Substitutions in a nanobody against a DUF2958 domain-containing protein

The starting design was a nanobody (VHH) modelled against a DUF2958 domain-containing protein from Pseudomonadota, with all three CDR loops and part of its framework resting on the target. Every structure here was predicted, and every effect came from comparing computed interfaces, with nothing measured. Numbering is sequential along each chain and follows no antibody scheme.

Target sequence: MTTLLNDTLRAQLRANSLFAAENHRFDPPPVVKLFTPNAGATWLLSELDAEDIAFGLCDLGMGFPELGFVSLAELEAFRGHWGLPIERDLHFIADKPLSAYAREAHLAGRIVA

Starting design: QVQLVESGGGMVQPGGSLRLSCAASGFTFRFYSLSWVRRAPGKGPEWVSTINTYRDFISYAESVEGRFTISRDNAKNTLYLQMNSLKPEDTALYYCAKLNALPSDGSFIYWGQGTQVTVSS

Here is the predicted structure of the unmutated complex.
């Protein structure tokens, strides 16, 4: 079983979730990028709540990236074509807030990260 | 079951206005981004606008910015698109859309039957 998030990433995602609960205009940079190796899906996640529901920008490879919630358990359990799991992009470093990524993605029809 | 039902389309002259509605059910309305997507004759789908109230996020395609206003009423589970200064290029079938955040076995976009907007004469 492959773990998508290490302890450091989980801590940052939870801290963002706690701050967002008090500040509805909170707009942090995404913490982690996940992707399907061969199916064109990408997620930029910024929050993870106490129930392991993540929030972020979700792109399923269909030209309509959107902000949404996704279960971490479902991400970890997902197996795509040929049984490949979702992976974490080890080189991802956010350089702008999640909302900026979302605006760029809407214009491009895909996450640009 | 996710259901999205668009209404409010019609024929208008250039420069006119229309207000589209989308009645939603089968999911927790306030938690999801909702979008308007349009399909002009002979063309593929074009994203128009998105609203997400969880993050107070609203975005528009450049072609409609300043003319269209997206809004929602969480008490009525209804999404709206106010379209002003309509142009012949806005003629299309308009859908409201909700995306799944995770790939599934072929169900990743929900949208309704659409409502026709025709700008002519």

The binder's Ser35 and Thr50 hydrogen bonded to target Glu66, and its Ser33 to the backbone of target Leu67. In CDR2, Tyr54 and Arg55 engaged target Glu47, while Phe57 lay against the target helix carrying His106. CDR3 covered a largely hydrophobic target surface that included Trp43, Cys58, Leu60 and Phe78, and framework residues met target Phe64 and His106. Each mutant was built on and compared with the best design so far, called the template.

With Leu102 to Ser in CDR3, predicted binding to the target rose. The leucine had rested against target Trp43, Val70, Glu74 and Leu75, whereas the serine hydrogen bonded to Glu74. Binder Ala101 also gained contact with target Gly68, and binder Pro103 with target Leu75. A small hydroxyl side chain probably suited the nearby carboxylate and let the loop settle. This mutant became the template.

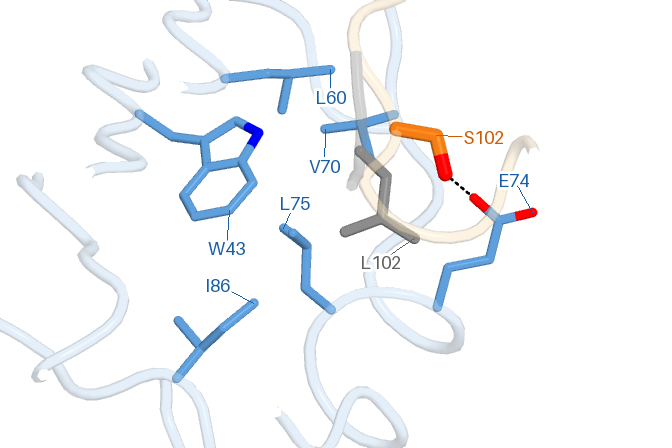
Binder Leu102 to Ser, with the old side chain gray, the new one orange, and target residues including Trp43, Glu74 and Leu75 blue. In every panel, a dashed line is a polar contact in that particular model; the text counts only contacts that most of the models share.

Tyr54 to Gly in CDR2 severely undermined the modelled interaction. The tyrosine had hydrogen bonded to target Glu47 and set its ring against target Phe55 and Phe69. The mutant could not be placed reliably, plausibly because glycine supplies neither the ring nor the hydroxyl.

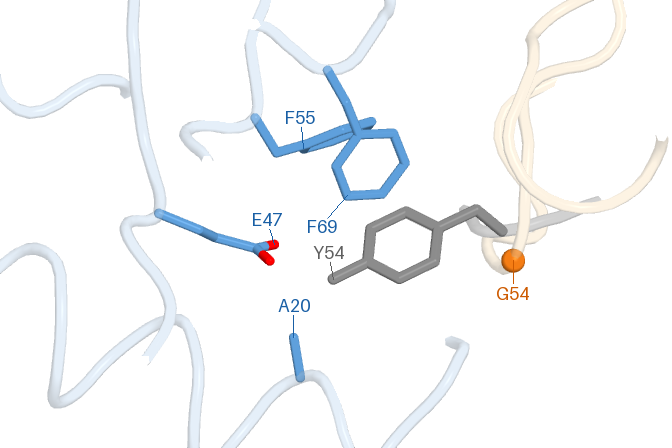
Binder Tyr54 to Gly beside target Glu47, Phe55 and Phe69.

The conservative substitution Tyr54 to Phe greatly weakened predicted binding. Phenylalanine retains the ring that met target Phe55 and Phe69, yet no dependable pose emerged. Since only the hydroxyl was removed, its hydrogen bond to target Glu47 appeared to be an important part of the tyrosine's contribution.

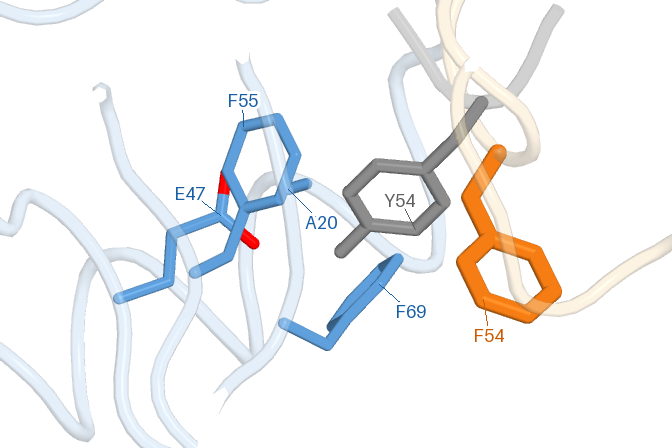
Binder Tyr54 to Phe beside target Glu47, Phe55 and Phe69.

For the mutant combining Ser33 to Tyr, Tyr54 to Leu and Asn100 to Trp, one in each CDR, computed binding strength was far below the template's. Its placement was uncertain. Losing the tyrosine's bond to target Glu47 may have been enough, although new bulk beside target Glu66, Leu67 and Leu60 could have added to the cost.

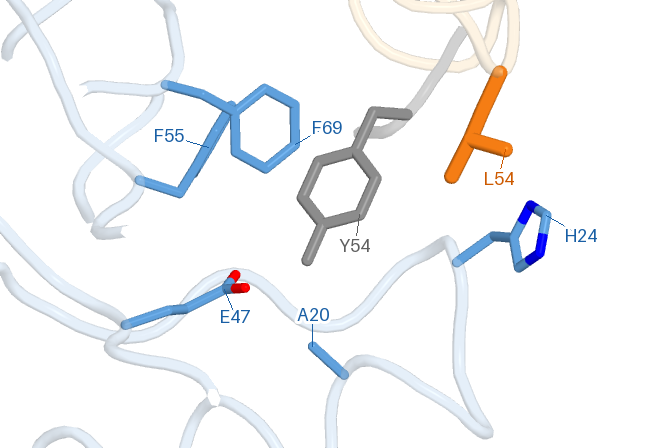
Binder Tyr54 to Leu, overlaid on the template's pose, near target Glu47, Phe55 and Phe69.

Given Asp56 to Tyr in CDR2 with Ser102 to Arg and Pro103 to Leu in CDR3, expected binding dropped sharply. The aspartate had only grazed the target, but the serine had bonded to target Glu74 and the proline had nestled against target Trp43, Leu75 and Phe78. Disruption of that CDR3 fit was plausible, though no clear pose emerged and no single substitution could be blamed.

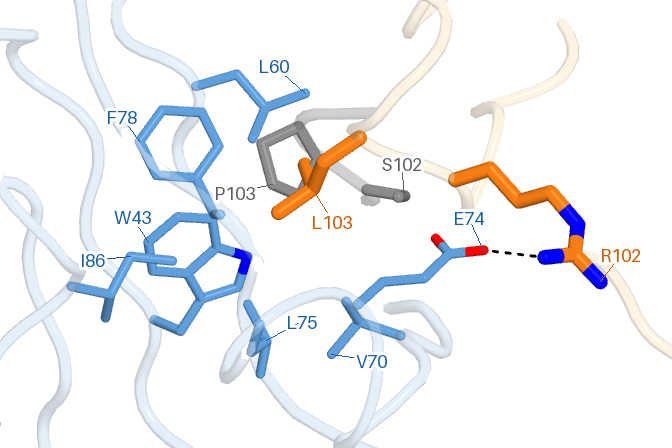
Binder Ser102 to Arg and Pro103 to Leu near target Trp43, Glu74 and Phe78.

With Asn100 to Leu in CDR3, the predicted interaction was undermined. The asparagine had merely brushed target Leu60, and the mutant had no trustworthy pose, so the contacts did not explain the loss. Asparagine may have helped shape the loop.

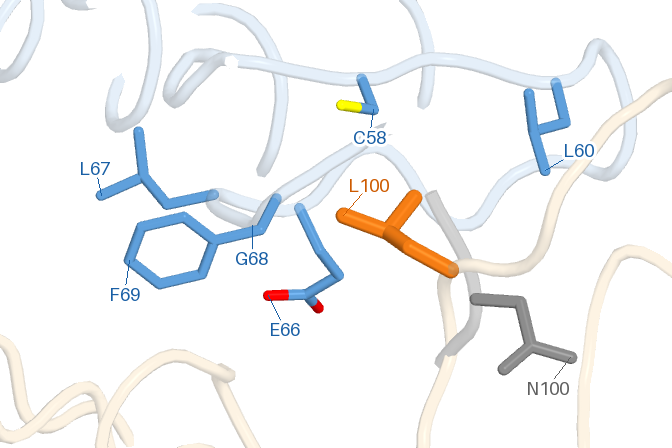
Binder Asn100 to Leu near target Cys58, Leu60 and Glu66.

Three loop substitutions, Asp56 to Pro and Phe57 to Val in CDR2 with Ser104 to Gly in CDR3, greatly weakened computed binding. The phenylalanine had fitted between target Leu67 and the helix residues Ser99, Ala102, Arg103 and His106, while the serine had touched target Glu74. The new arrangement was unresolved. Valine may have underfilled the ring's site, and proline and glycine could both have altered the backbone.

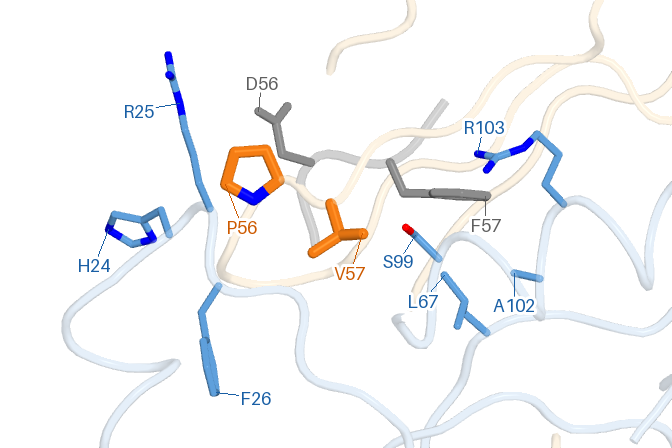
Binder Asp56 to Pro and Phe57 to Val near target His24, Leu67 and Arg103.

Predicted binding strength for Ala101 to Val in CDR3 was about level with the template's. Valine kept the backbone hydrogen bond to target Trp43 and the contacts with target Cys58 and Gly68. It also reached target Glu66, against which binder Thr50 no longer packed. The site seemed to accept a slightly larger side chain without net benefit, and alanine was kept.

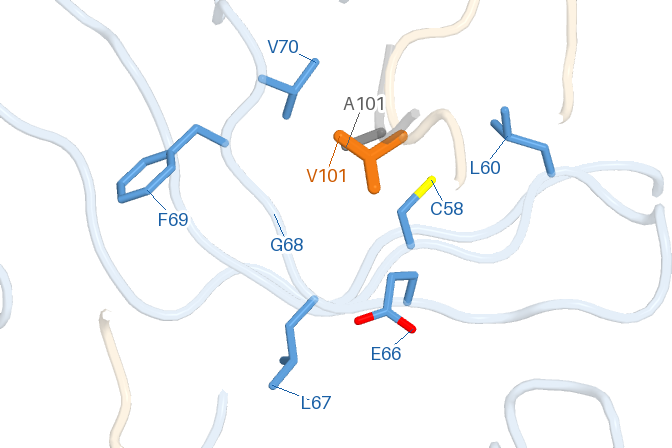
Binder Ala101 to Val near target Cys58, Glu66 and Gly68.

Modelled binding, given Thr53 to Ser in CDR2, stayed roughly level. Threonine had scarcely reached target His24 and serine made no consistent contact, so the missing methyl group probably mattered little. The template was unchanged.

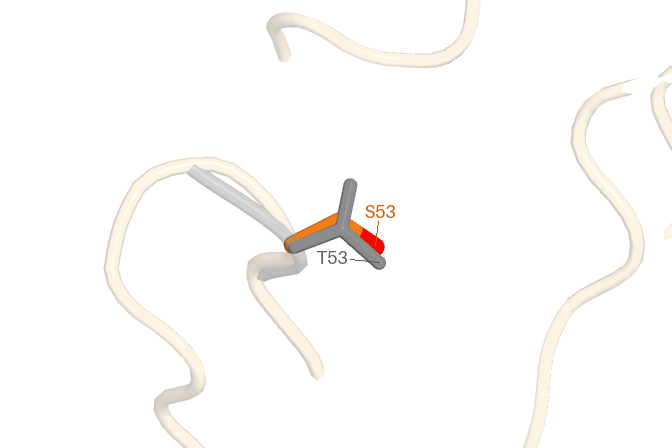
Binder Thr53 to Ser, with no target residue close enough to be drawn.

Phe57 to Leu in CDR2 together with Pro103 to Met in CDR3 undermined the predicted interaction. Both positions stayed hydrophobic, but the mutant found no definite pose. The flat ring beside target Leu67 and His106, or the rigid proline beside target Trp43 and Phe78, may have provided a fit that a more flexible side chain could not.

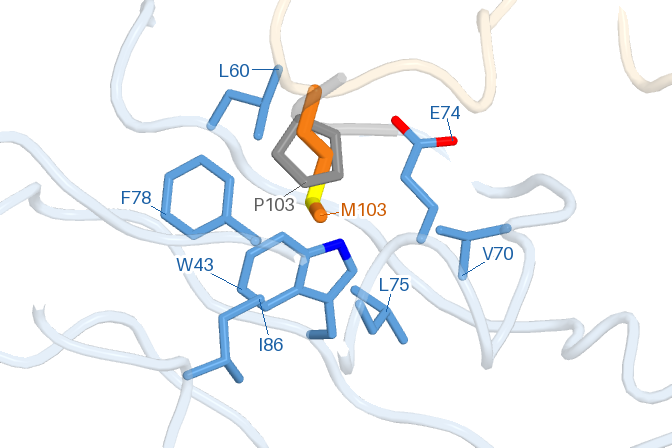
Binder Pro103 to Met near target Trp43, Leu75 and Phe78.

At two aromatic positions, Phe57 to Trp in CDR2 and Phe108 to Leu in CDR3 greatly weakened expected binding. Tryptophan may have been too large for the site against the target helix, and leucine may have covered target Leu60 and Met62 less well than the ring had. With both changed and no reliable pose, neither explanation could be singled out.

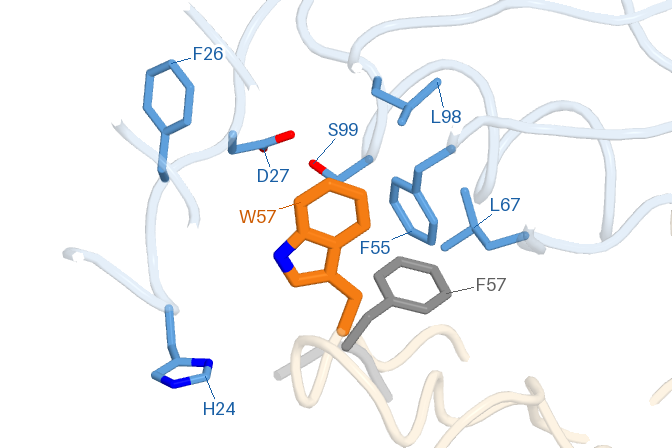
Binder Phe57 to Trp near target Phe26, Leu67 and Ser99.

For Phe31 to Arg in CDR1 with Asn52 to Leu in CDR2, computed binding strength was higher than the template's. Binder position 31 only skimmed target Phe69 before and after. Leucine pressed against target Phe55 and Leu67, which asparagine had hardly reached, although binder Ala101 lost contact with target Gly68. Better hydrophobic packing was a possible cause, but neither substitution was tested alone. Both entered the template.

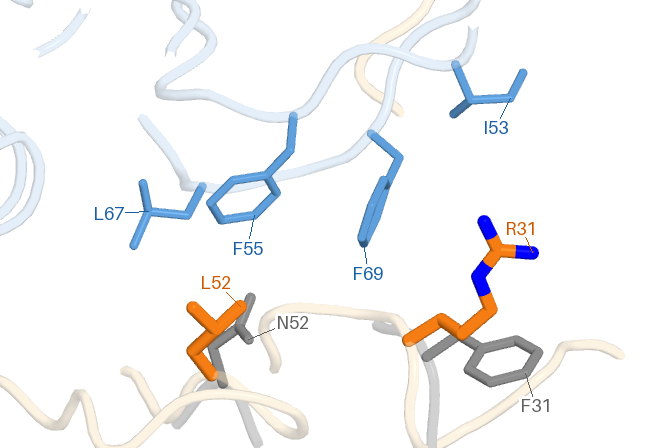
Binder Phe31 to Arg and Asn52 to Leu near target Phe55, Leu67 and Phe69.

With Phe57 to Ile alone, predicted binding dropped steeply. The CDR2 ring had contacted target Leu67, Ser99, Ala102 and His106, and without it the binder could not be positioned with confidence. Hydrophobicity alone appeared insufficient here, and the site probably favored the size and flat shape of phenylalanine.

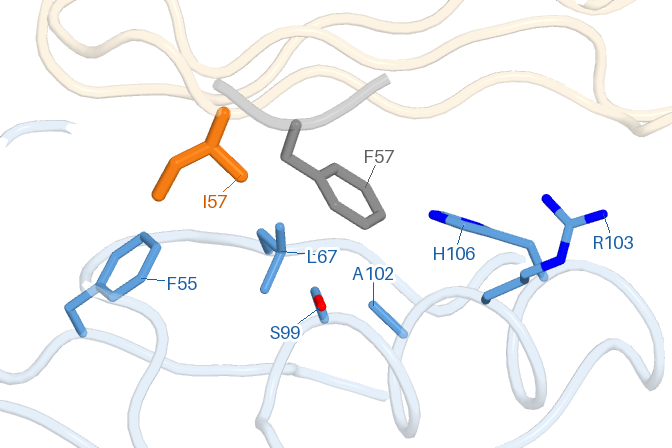
Binder Phe57 to Ile near target Leu67, Ala102 and His106.

Ser35 to Leu in CDR1, with Arg55 to Ser and Asp56 to Ile in CDR2, badly undermined the modelled interaction. In the template, these residues had respectively made a hydrogen bond to target Glu66 and salt bridges with target Glu47 and Arg25. No firm pose emerged. Stripping partners from these charged residues was a likely cause, though the share of each was unknown.

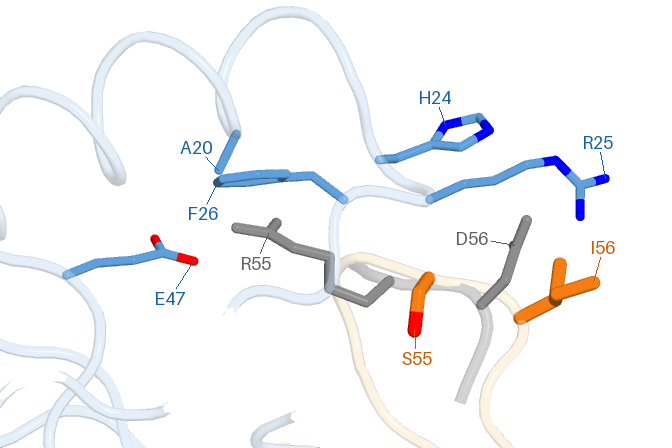
Binder Arg55 to Ser and Asp56 to Ile, overlaid on the template's pose, near target Arg25 and Glu47.

The polar substitutions Phe57 to Gln in CDR2 and Leu99 to Arg and Ile109 to Asn in CDR3 greatly weakened predicted binding. The original side chains had lain against the target's His106 helix, Glu66 and Phe64, respectively. Arginine might in principle pair with that glutamate, but the pose was indeterminate, and the combined loss of nonpolar packing probably dominated.

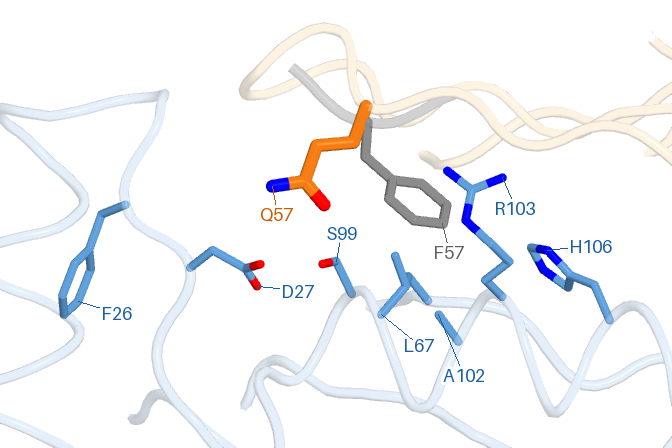
Binder Phe57 to Gln, overlaid on the template's pose, near target Leu67, Ala102 and His106.

Expected binding strength for Ala101 to Pro in CDR3 was higher than the template's. Proline preserved the backbone hydrogen bond to target Trp43 and extended the packing from target Cys58 to Gly68 and Phe69. Binder Ser33 gained contact with target Glu66, while binder Asp56 lost its salt bridge with target Arg25. Because valine had added bulk without benefit, proline's ring shape or backbone restraint probably mattered. It was carried forward.

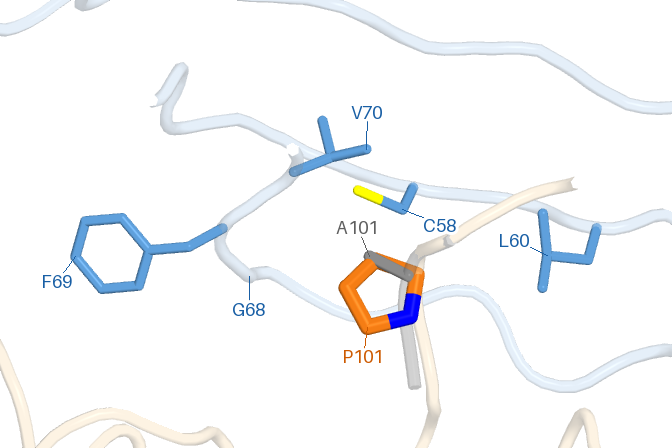
Binder Ala101 to Pro near target Cys58, Gly68 and Phe69.

Given Ser107 to Pro and Phe108 to His in CDR3, computed binding rose. Position 107 made no lasting target contact in either form, and histidine lay on target Leu60 and Met62 as phenylalanine had. Elsewhere, binder Tyr54 gained packing against target Glu47, and binder Pro103 against target Ile86. The benefit may have come indirectly through loop shape. The pair joined the template.

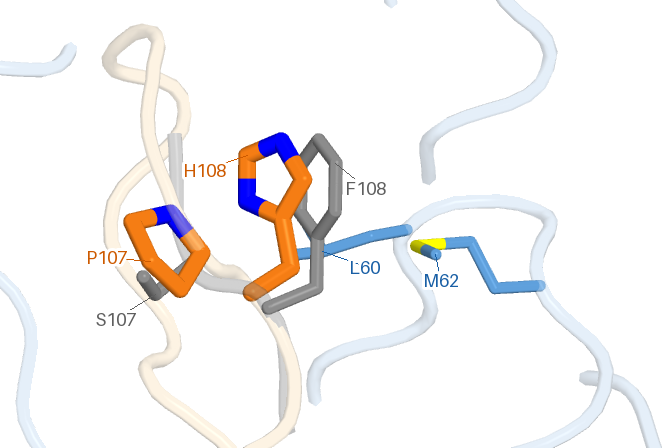
Binder Ser107 to Pro and Phe108 to His near target Leu60 and Met62.

With Leu34 to Met in CDR1 and Leu52 to Asn and Thr53 to Asp in CDR2, the predicted interaction was reinforced. Positions 34 and 53 had no persistent target contacts before or after, and the restored asparagine touched target Leu67 but not Phe55. Binder Ser59 gained packing against target His106, while binder Ile58 lost a backbone hydrogen bond to target Arg103. These shifts did not clearly explain the gain, but leucine at 52 was evidently dispensable here. All three substitutions were kept.

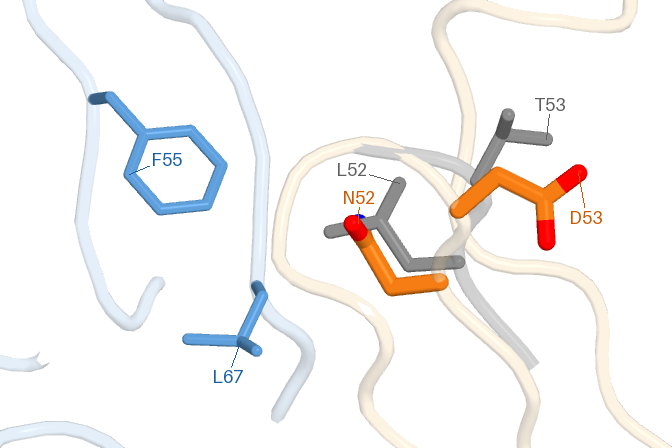
Binder Leu52 to Asn and Thr53 to Asp near target Phe55 and Leu67.

For Arg31 to Ile in CDR1 with Tyr54 to Phe and Asp56 to Ile in CDR2, modelled binding strength was lower than the template's. Binder position 31 still met target Phe69, and position 56 remained peripheral. Binder Phe54 kept target Phe69 but left Glu47 and Phe55, instead contacting target His24 and forming a backbone hydrogen bond with it. Binder Asn52 and Ser59 also lost packing against target Leu67 and His106, respectively. The missing hydroxyl was the likeliest cause, given its earlier effect alone, and the template was retained.

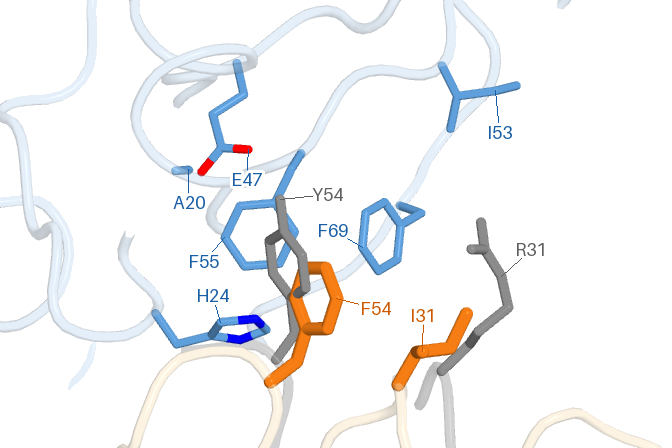
Binder Arg31 to Ile and Tyr54 to Phe near target His24, Glu47 and Phe69.

The best design overall carried Phe31 to Arg, Leu34 to Met, Thr53 to Asp, Ala101 to Pro, Leu102 to Ser, Ser107 to Pro and Phe108 to His. Its predicted binding ranked far above that of the start, and its interface was modelled with confidence.

Final design: QVQLVESGGGMVQPGGSLRLSCAASGFTFRRYSMSWVRRAPGKGPEWVSTINDYRDFISYAESVEGRFTISRDNAKNTLYLQMNSLKPEDTALYYCAKLNPSPSDGPHIYWGQGTQVTVSS

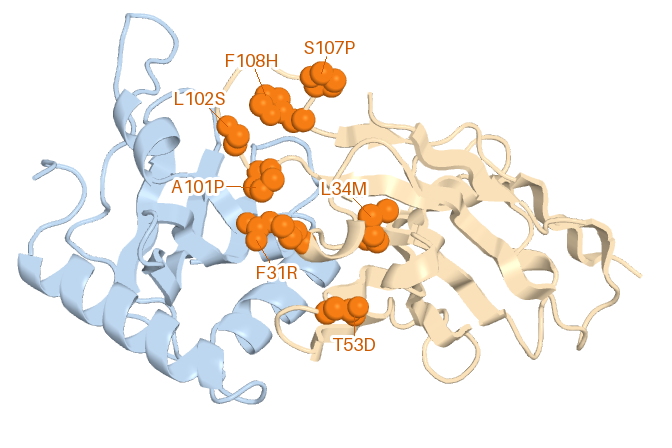
The whole final complex, with the target pale blue, the binder pale orange and side chains that differ from the start as orange spheres.

The predictions favored a binder with two particular aromatic residues in CDR2: tyrosine at 54, offering its hydroxyl to target Glu47 and its ring to target Phe55 and Phe69, and phenylalanine at 57, between target Leu67 and the His106 helix. The best design also kept Arg55 paired with target Glu47 and small hydroxyl side chains at 33, 35 and 50 around target Glu66, although none of these was varied alone. In CDR3, the predictions favored proline at 101 and a small hydrogen bond donor at 102 for target Glu74. These were accompanied by binder Pro103 against target Trp43 and Phe78, a ring at 108 over target Leu60 and Met62, and nonpolar residues at 99 and 109 beside target Phe64.

The predictions argued most clearly against removing even the hydroxyl of binder Tyr54, trading binder Phe57 for an aliphatic side chain, or putting leucine at binder position 100. Combined substitutions that stripped partners from the target's charged residues, or made the binder's hydrophobic contacts polar, were also disfavored.